Student: The target is a tetratricopeptide repeat protein from Lysinibacillus: MKNKAIDTMISGLKEPLTDLEKSSAFIYIGQLYVDLKEYNKASEYFHKGLKIVEHQEFYFSPNFSKIIKIFIKNEELEKATYWLENFKRRIPFDKKFSKTR

The starting nanobody, numbered sequentially along its chain, is: QVQLVESGGGVVQAGGSLRLSCAASGSTDGILGMAWYRQAPGNVRRLVAAITMGIPKKNYEDSVRGRFTISRDNAENTVSLQMNSLKPEDTAIYYCNVKSLESPDLPSESSWGQGTQVTVSS

In silico complex, binder last:
Amino acid sequence: MKNKAIDTMISGLKEPLTDLEKSSAFIYIGQLYVDLKEYNKASEYFHKGLKIVEHQEFYFSPNFSKIIKIFIKNEELEKATYWLENFKRRIPFDKKFSKTR
Amino acid sequence: QVQLVESGGGVVQAGGSLRLSCAASGSTDGILGMAWYRQAPGNVRRLVAAITMGIPKKNYEDSVRGRFTISRDNAENTVSLQMNSLKPEDTAIYYCNVKSLESPDLPSESSWGQGTQVTVSS
């Protein structure tokens, strides 16, 4: 079920998408891999999704805290630190970023 | 295949408020964004407000900025449009739309809801 959803979404990435849409698709794919307990793949998609928009303004999502926890669970502490620092710099734009660990 | 149901329209006096709701059902996996459009009589359908999913970003038509707020209910596949300080020129049929990776026809005309009428009297 979730593998078929992942295949569909990866195929849909061939469409012309904005950076925000492509990033959102990668985040969703990463979440499906978390559900499958495939944490290496989840981490890969989360990182790729966030890199696409790393210099753009966006609002906080509770999913960002969950993503950091996956990096830590996967023992990728440098990746976790990198994104925690990125999110910290966004607090002036959206105070809710202070909720990320 | 996504089914969209708009609600919350009605008749209101200028300066009043309405809250529109759009519920998505069916094949809701991979929704990248949701948006509100409106169509006044004799005009084309125009974007009012949009929100991306996953990486949240909101976008508004200039004429509604500061008066309308798009938001997503995290517990449901529902987006809302809070419309404050309504003006007669806001009178239109309001439509919800989604953009998704699950259809080969993205964006698809089948992603439109039936619309909800908003009428603002002076």

Tutor: All structures and binding effects here are computed rather than measured, and may be mistaken.

Student: What does Leu32Arg/Pro56Ser do to the binder?

Tutor: Leu32 in CDR1 rests against target Leu17, Glu21 and Ala25. Pro56 in CDR2 contacts target Tyr59 and Ser61, sharing a backbone hydrogen bond with Tyr59. Predicted affinity falls. No reliable pose emerges, so neither mutation can be singled out.

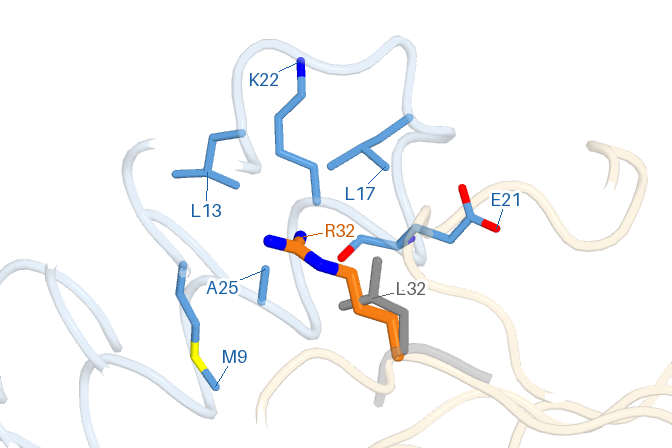
Leu32Arg overlaid on the earlier pose, with the old side chain gray, the new one orange, and target residues including Leu17, Glu21 and Ala25 blue. These views use one predicted model apiece and draw its polar contacts as dashes; only those that persist from model to model count as bonds in the text.

Student: And Leu32Lys alone, replacing that same leucine?

Tutor: Predicted affinity falls again, without a dependable pose. Despite target Glu21 nearby, this partly nonpolar patch probably suits a hydrophobic side chain better than a long, charged one.

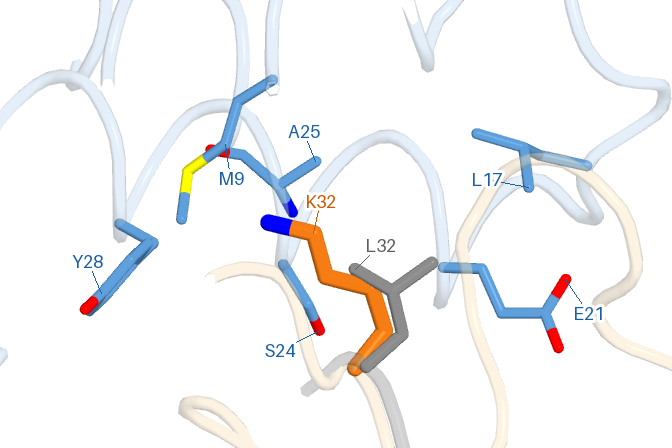
Leu32Lys overlaid on the earlier pose, near target Leu17, Glu21 and Ala25.

Student: What about Met53Ile/Ile55Val in CDR2?

Tutor: Met53 grazes target Ser24. Ile55 bonds to that serine through its backbone and contacts target Leu20, Ser23, Ile27, Val53, Phe58 and Phe64. Predicted affinity rises, making this the running best. Ile53 remains peripheral, while Val55 keeps the bond but loses target Ile27 and Phe64. A new salt bridge from binder Lys57 to target Glu57 may help, though neither mutation can be credited alone.

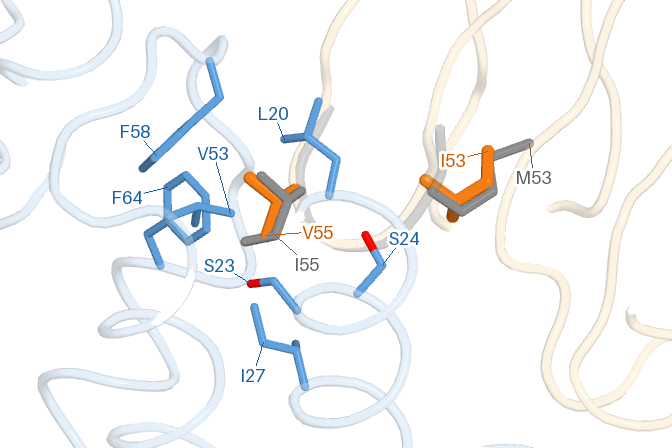
Met53Ile/Ile55Val with target Leu20, Ser24, Phe58 and Phe64.

Student: How does Leu32Ile/Lys58Val fare on top of that?

Tutor: Leu32 now touches target Leu17, Ser24 and Ala25, and Lys58 lies against target Tyr59. Predicted affinity rises, and both mutations are kept. Ile32 retains those neighbors and adds target Glu21, while Val58 still meets the tyrosine. Isoleucine's branching may fit the helix better, but its contribution isn't isolated.

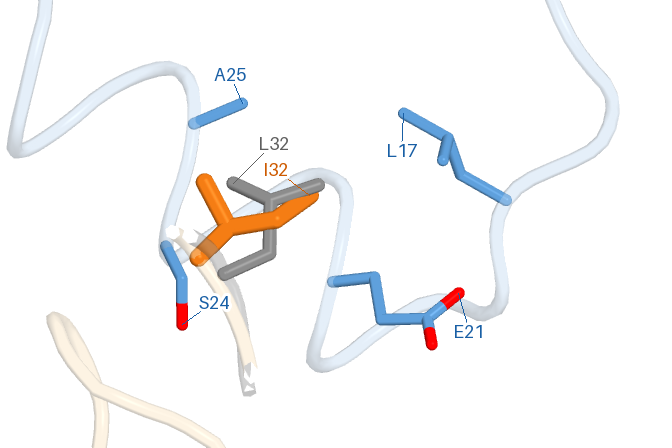
Leu32Ile with target Leu17, Glu21, Ser24 and Ala25.

Student: What happens with Gly54Gln?

Tutor: Gly54 offers only a backbone hydrogen bond to target Ser24. With glutamine, predicted affinity rises, giving a new running best. Gln54 preserves the bond and lies against target Ser24, Ile27 and Tyr28, apparently covering helix surface that glycine leaves bare.

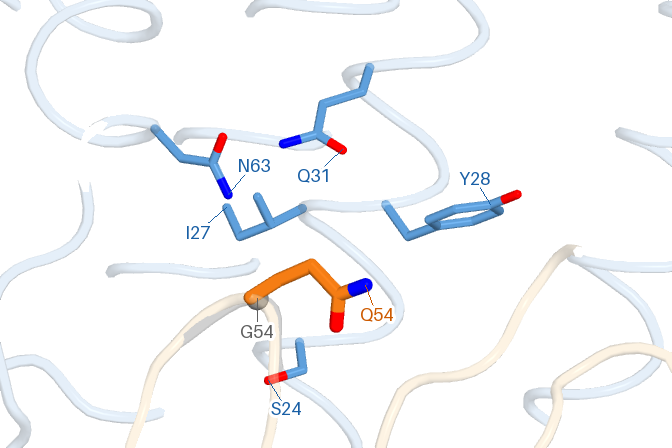
Gly54Gln with target Ser24, Ile27 and Tyr28.

Student: And Gly30Asp/Pro104His?

Tutor: The backbone of Gly30 bonds to target Tyr28, and Pro104 in CDR3 touches target Glu15. Predicted affinity falls sharply. The binder sits differently, with Asp30 bonding to target Asn63 and pairing with Lys66, and His104 brushing target Lys69. Replacing glycine and proline may reshape the loops, and the new salt bridge evidently doesn't compensate.

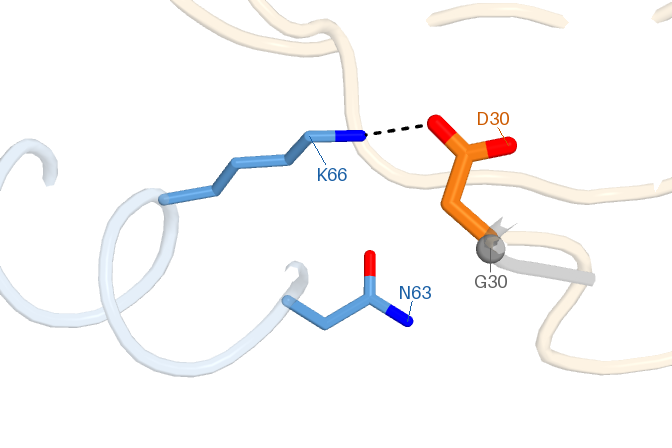
Gly30Asp near target Asn63 and Lys66, with the old binder overlaid on the new pose.

Student: What comes of Ile53Val/Pro56Ile/Lys99Arg/Leu101Asp?

Tutor: Ile53 skims target Ser24, Pro56 meets target Tyr59 and Ser61, Lys99 forms a salt bridge with target Glu21, and Leu101 contacts target Met9, Gly12 and Ala25. There is a large fall in predicted affinity, and no trustworthy pose. Putting a charge in leucine's nonpolar surroundings is one plausible cause among four changes.

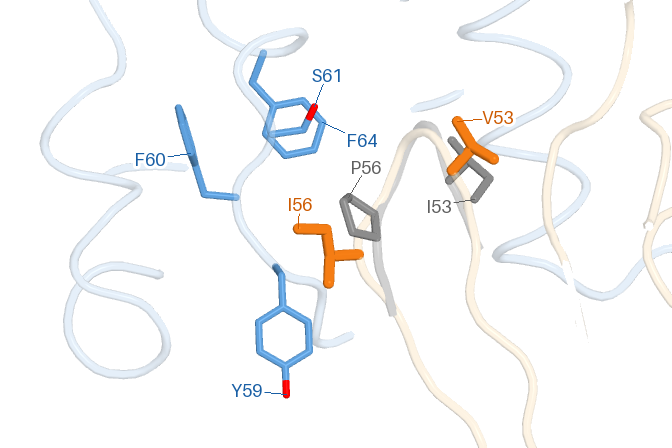
Ile53Val/Pro56Ile overlaid on the earlier pose, near target Tyr59 and Ser61.

Student: And Leu101Asp/Asp105Glu?

Tutor: Leu101 has those same contacts, while Asp105 sits near the like charge of target Glu15. Predicted affinity again falls steeply, with no convincing pose. Both candidates share Leu101Asp, which strengthens the suspicion without isolating it.

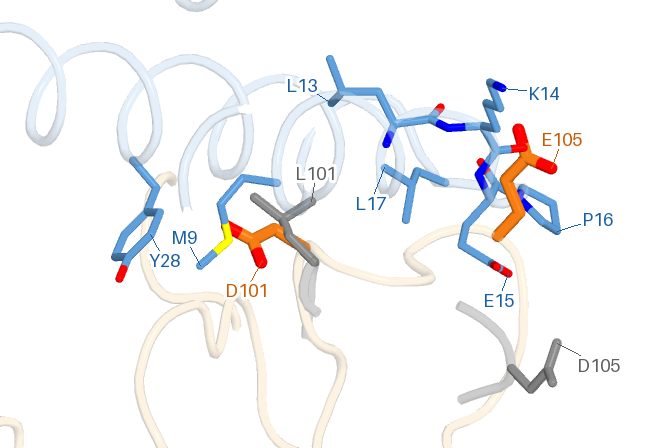
Leu101Asp/Asp105Glu overlaid on the earlier pose, near target Met9, Glu15 and Tyr28.

Student: What does Asp29Ser do?

Tutor: Asp29 in CDR1 only brushes target Met9 and Tyr28. Predicted affinity falls a long way. The pose changes and Ser29 finds no lasting partner. Aspartate's faint contacts don't explain so large an effect.

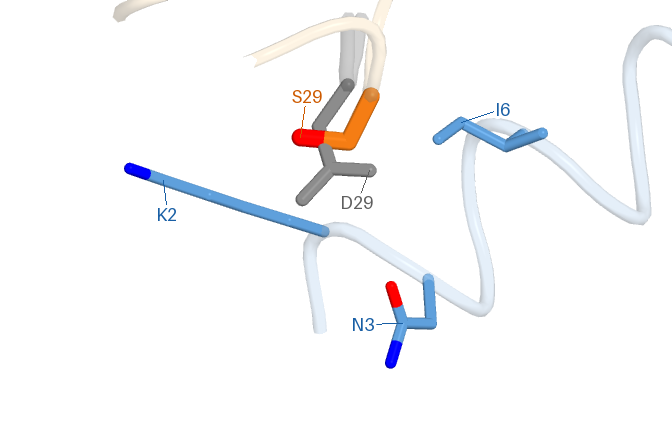
Asp29Ser with target Lys2, Asn3 and Ile6, the old binder overlaid on the new pose.

Student: How about Gly33Arg?

Tutor: Gly33 in CDR1 has no consistent contact. Predicted affinity rises, and the mutation carries forward. Arg33 reaches target Glu21 and forms a salt bridge, which probably outweighs losing the contacts of binder Gly30 and Pro104. Binder Asp105 also no longer sits near target Glu15, possibly easing repulsion.

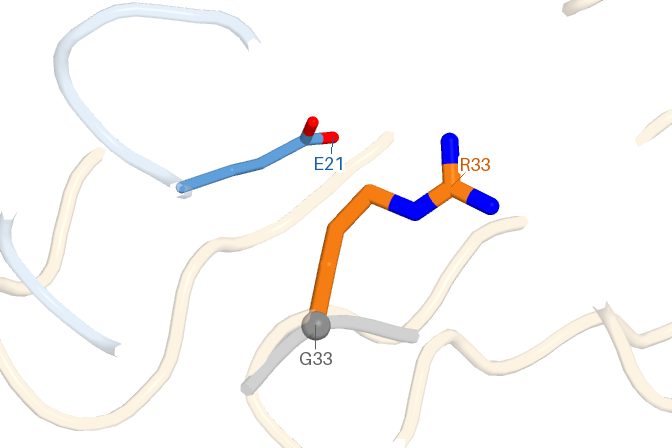
Gly33Arg with target Glu21.

Student: What about Asp29Ser/Glu102Arg/Pro107Lys/Ser108Val?

Tutor: Asp29 grazes target Tyr28 and Glu102 target Met9. Pro107 rests on target Gly12, which binder Ser108 just reaches. Predicted affinity rises, so all four join the running best. Ser29 hydrogen-bonds to target Tyr28 and Val108 meets target Leu17, while Arg102 and Lys107 have no stable partners. Binder Lys99 also gains target Leu17, and binder Leu106 gains target Ile29. Better nonpolar packing by CDR3 may be responsible. Given its earlier result alone, Asp29Ser seems to depend on context.

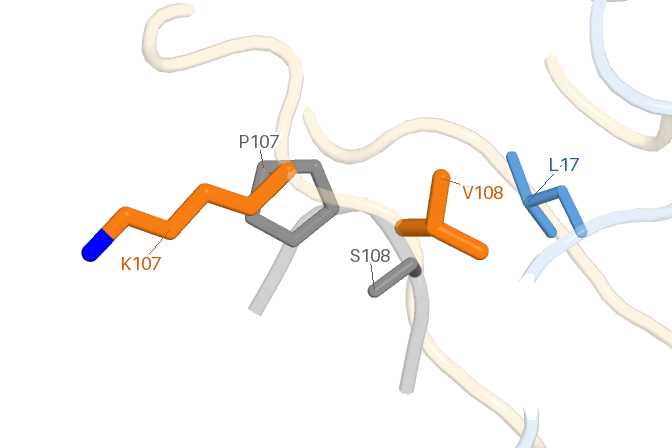
Pro107Lys/Ser108Val with target Leu17, the old binder overlaid on the new pose.

Student: And Ser29Glu/Lys57Tyr?

Tutor: Ser29 has that hydrogen bond, and Lys57 lies along target Leu20, Glu57 and Tyr59. Predicted affinity is about level, so the running best stands. Glu29 loses the bond, while Tyr57 adds contact with target Phe58 and a hydrogen bond to target Glu57. The loss and gain may cancel.

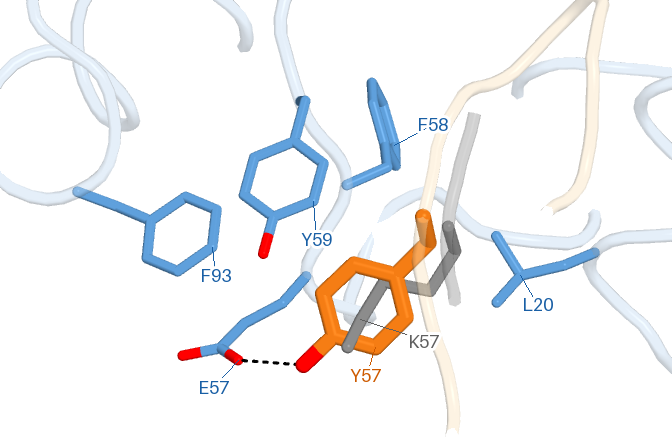
Lys57Tyr with target Leu20, Glu57, Phe58 and Tyr59.

Student: What follows from Ile32Ala?

Tutor: Ile32 currently sits against target Ser24 and Ala25. Predicted affinity falls sharply. Ala32 scarcely reaches the serine, and a new hydrogen bond from binder Gln54 to target Asn63 doesn't make up for it. Together with the lysine result, this suggests position 32 needs bulk that is also hydrophobic.

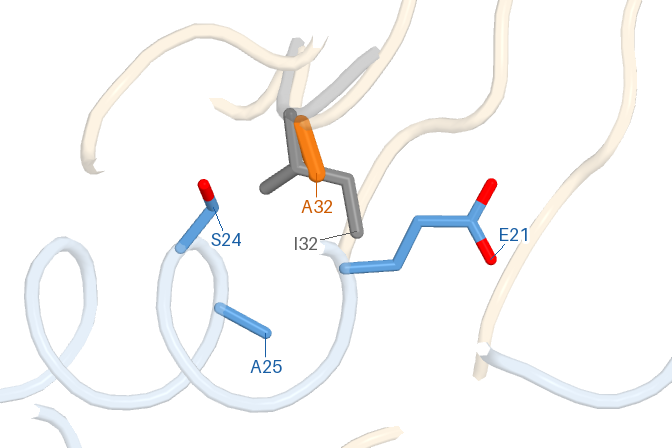
Ile32Ala with target Glu21, Ser24 and Ala25.

Student: How does the Ile53Tyr/Pro56Tyr candidate do?

Tutor: Ile53 still skims target Ser24, and Pro56 contacts target Tyr59 and Ser61. Here predicted affinity falls. Tyr53 gains nothing. Tyr56 keeps the backbone bond but loses target Ser61, and binder Val55 loses target Phe64. Proline's rigid ring may hold CDR2 in a shape that supports both contacts.

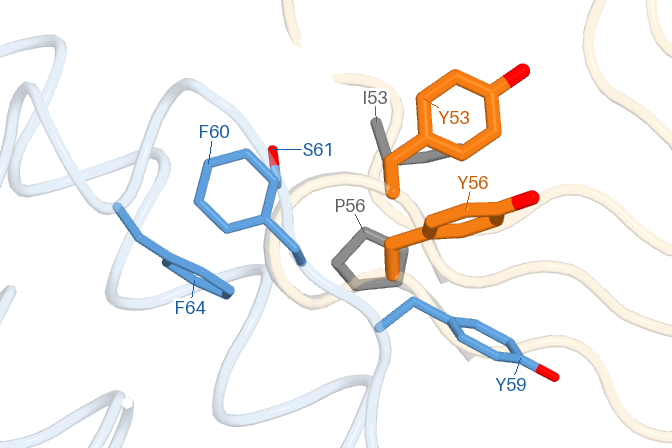
Ile53Tyr/Pro56Tyr with target Tyr59, Ser61 and Phe64.

Student: And Val55Ser/Pro56Ser?

Tutor: Beside that proline, Val55 touches target Ser23, Phe58 and Phe64 and bonds through its backbone to target Ser24. Predicted affinity falls heavily, leaving no credible pose. Two small polar residues probably sacrifice both hydrophobic packing and loop stiffness.

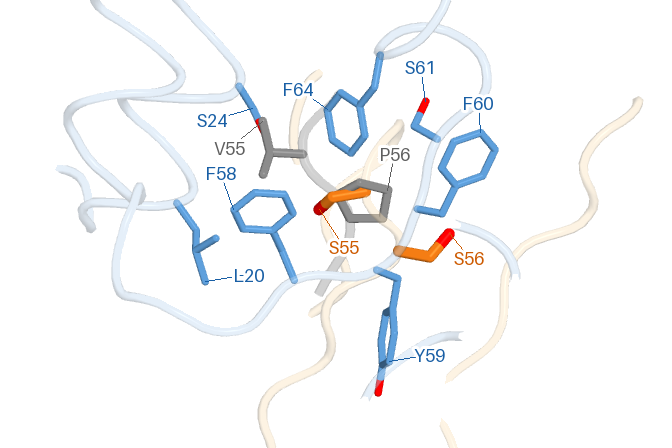
Val55Ser/Pro56Ser overlaid on the earlier pose, near target Phe58, Tyr59 and Phe64.

Student: What does Gln54Asn/Ser110Asp change?

Tutor: Gln54 covers target Ser24, Ile27 and Tyr28, while Ser110 grazes target Leu13. Predicted affinity falls. Asn54 makes hydrogen bonds to target Ser24 but misses Tyr28, and Asp110 has no regular partner. Binder Val55 loses its backbone bond and target Phe64, amid other gains and losses. The shorter amide may trade useful packing for bonds that add little, though Asp110 could also contribute.

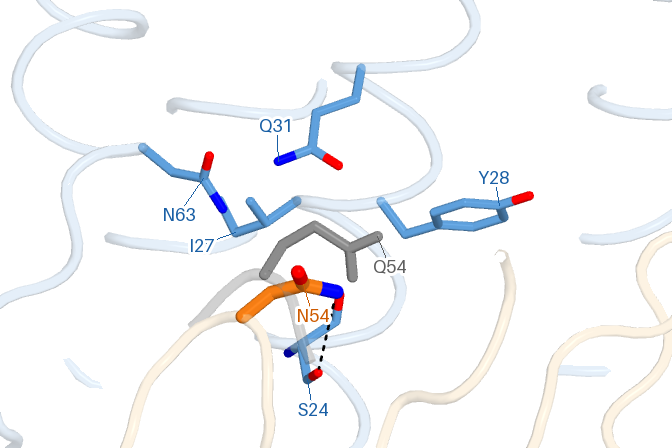
Gln54Asn with target Ser24, Ile27 and Tyr28.

Student: What about Gln54Leu/Pro56Lys?

Tutor: Gln54 starts on those same helix residues, and Pro56 on target Tyr59 and Ser61. The fall in predicted affinity is large. Leu54 keeps glutamine's neighbors and Lys56 keeps the backbone bond, but target Ser61 is lost, as is binder Val55's contact with target Phe64. This echoes Pro56Tyr and may implicate the missing proline, although the contacts don't explain the size of the drop.

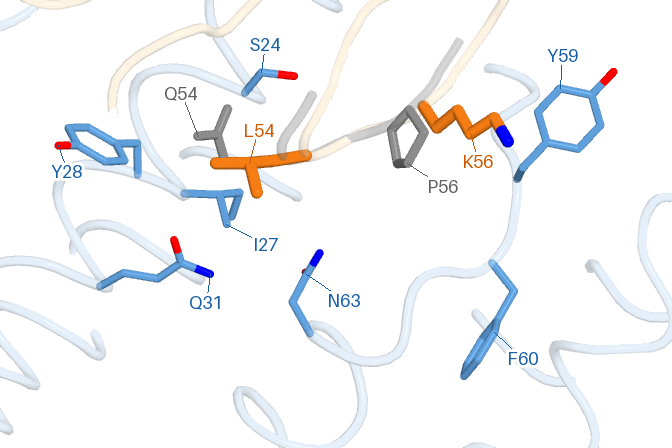
Gln54Leu/Pro56Lys with target Ser24, Ile27, Tyr28 and Tyr59.

Student: Which candidate is best overall?

Tutor: The one combining Asp29Ser/Leu32Ile/Gly33Arg in CDR1, Met53Ile/Gly54Gln/Ile55Val/Lys58Val in CDR2 and Glu102Arg/Pro107Lys/Ser108Val in CDR3. Its predicted affinity is far above the start's, and its interface is modelled with confidence: QVQLVESGGGVVQAGGSLRLSCAASGSTSGIIRMAWYRQAPGNVRRLVAAITIQVPKVNYEDSVRGRFTISRDNAENTVSLQMNSLKPEDTAIYYCNVKSLRSPDLKVESSWGQGTQVTVSS

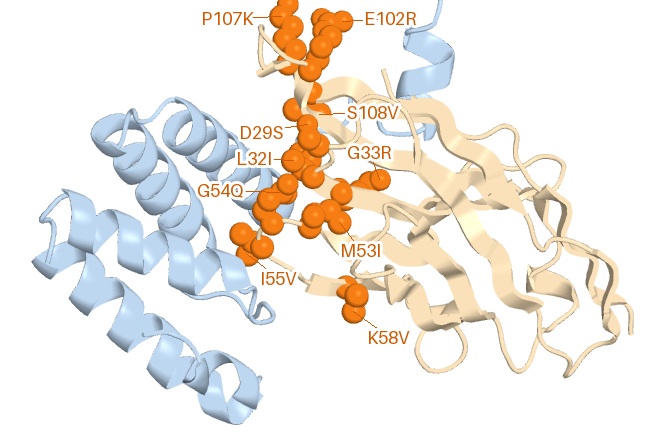
The whole final complex, with the target pale blue, the binder pale orange and side chains that differ from the start as orange spheres.

Student: So what does this target want from a binder?

Tutor: The predictions favor close packing along the target helix from Leu20 to Ile29. On the binder, that means a bulky hydrophobic residue such as isoleucine at 32, glutamine at 54 and probably leucine at 101, with positive Arg33 and Lys99 pairing with target Glu21.

They also favor a branched hydrophobic residue at binder position 55, facing target Phe58 and Phe64, followed by Pro56 with its backbone bonded to target Tyr59. Binder Leu106 and Val108 appear to extend the nonpolar contact, while the value of Ser29 depends on the rest of the design.

The predictions argue against shrinking binder position 32 or giving it a positive charge. Less certainly, because these mutations come in combinations, they disfavor aspartate at 30 or 101, serine at 55 and replacing Pro56. Extra hydrogen bonds or salt bridges seem most useful when the existing packing survives.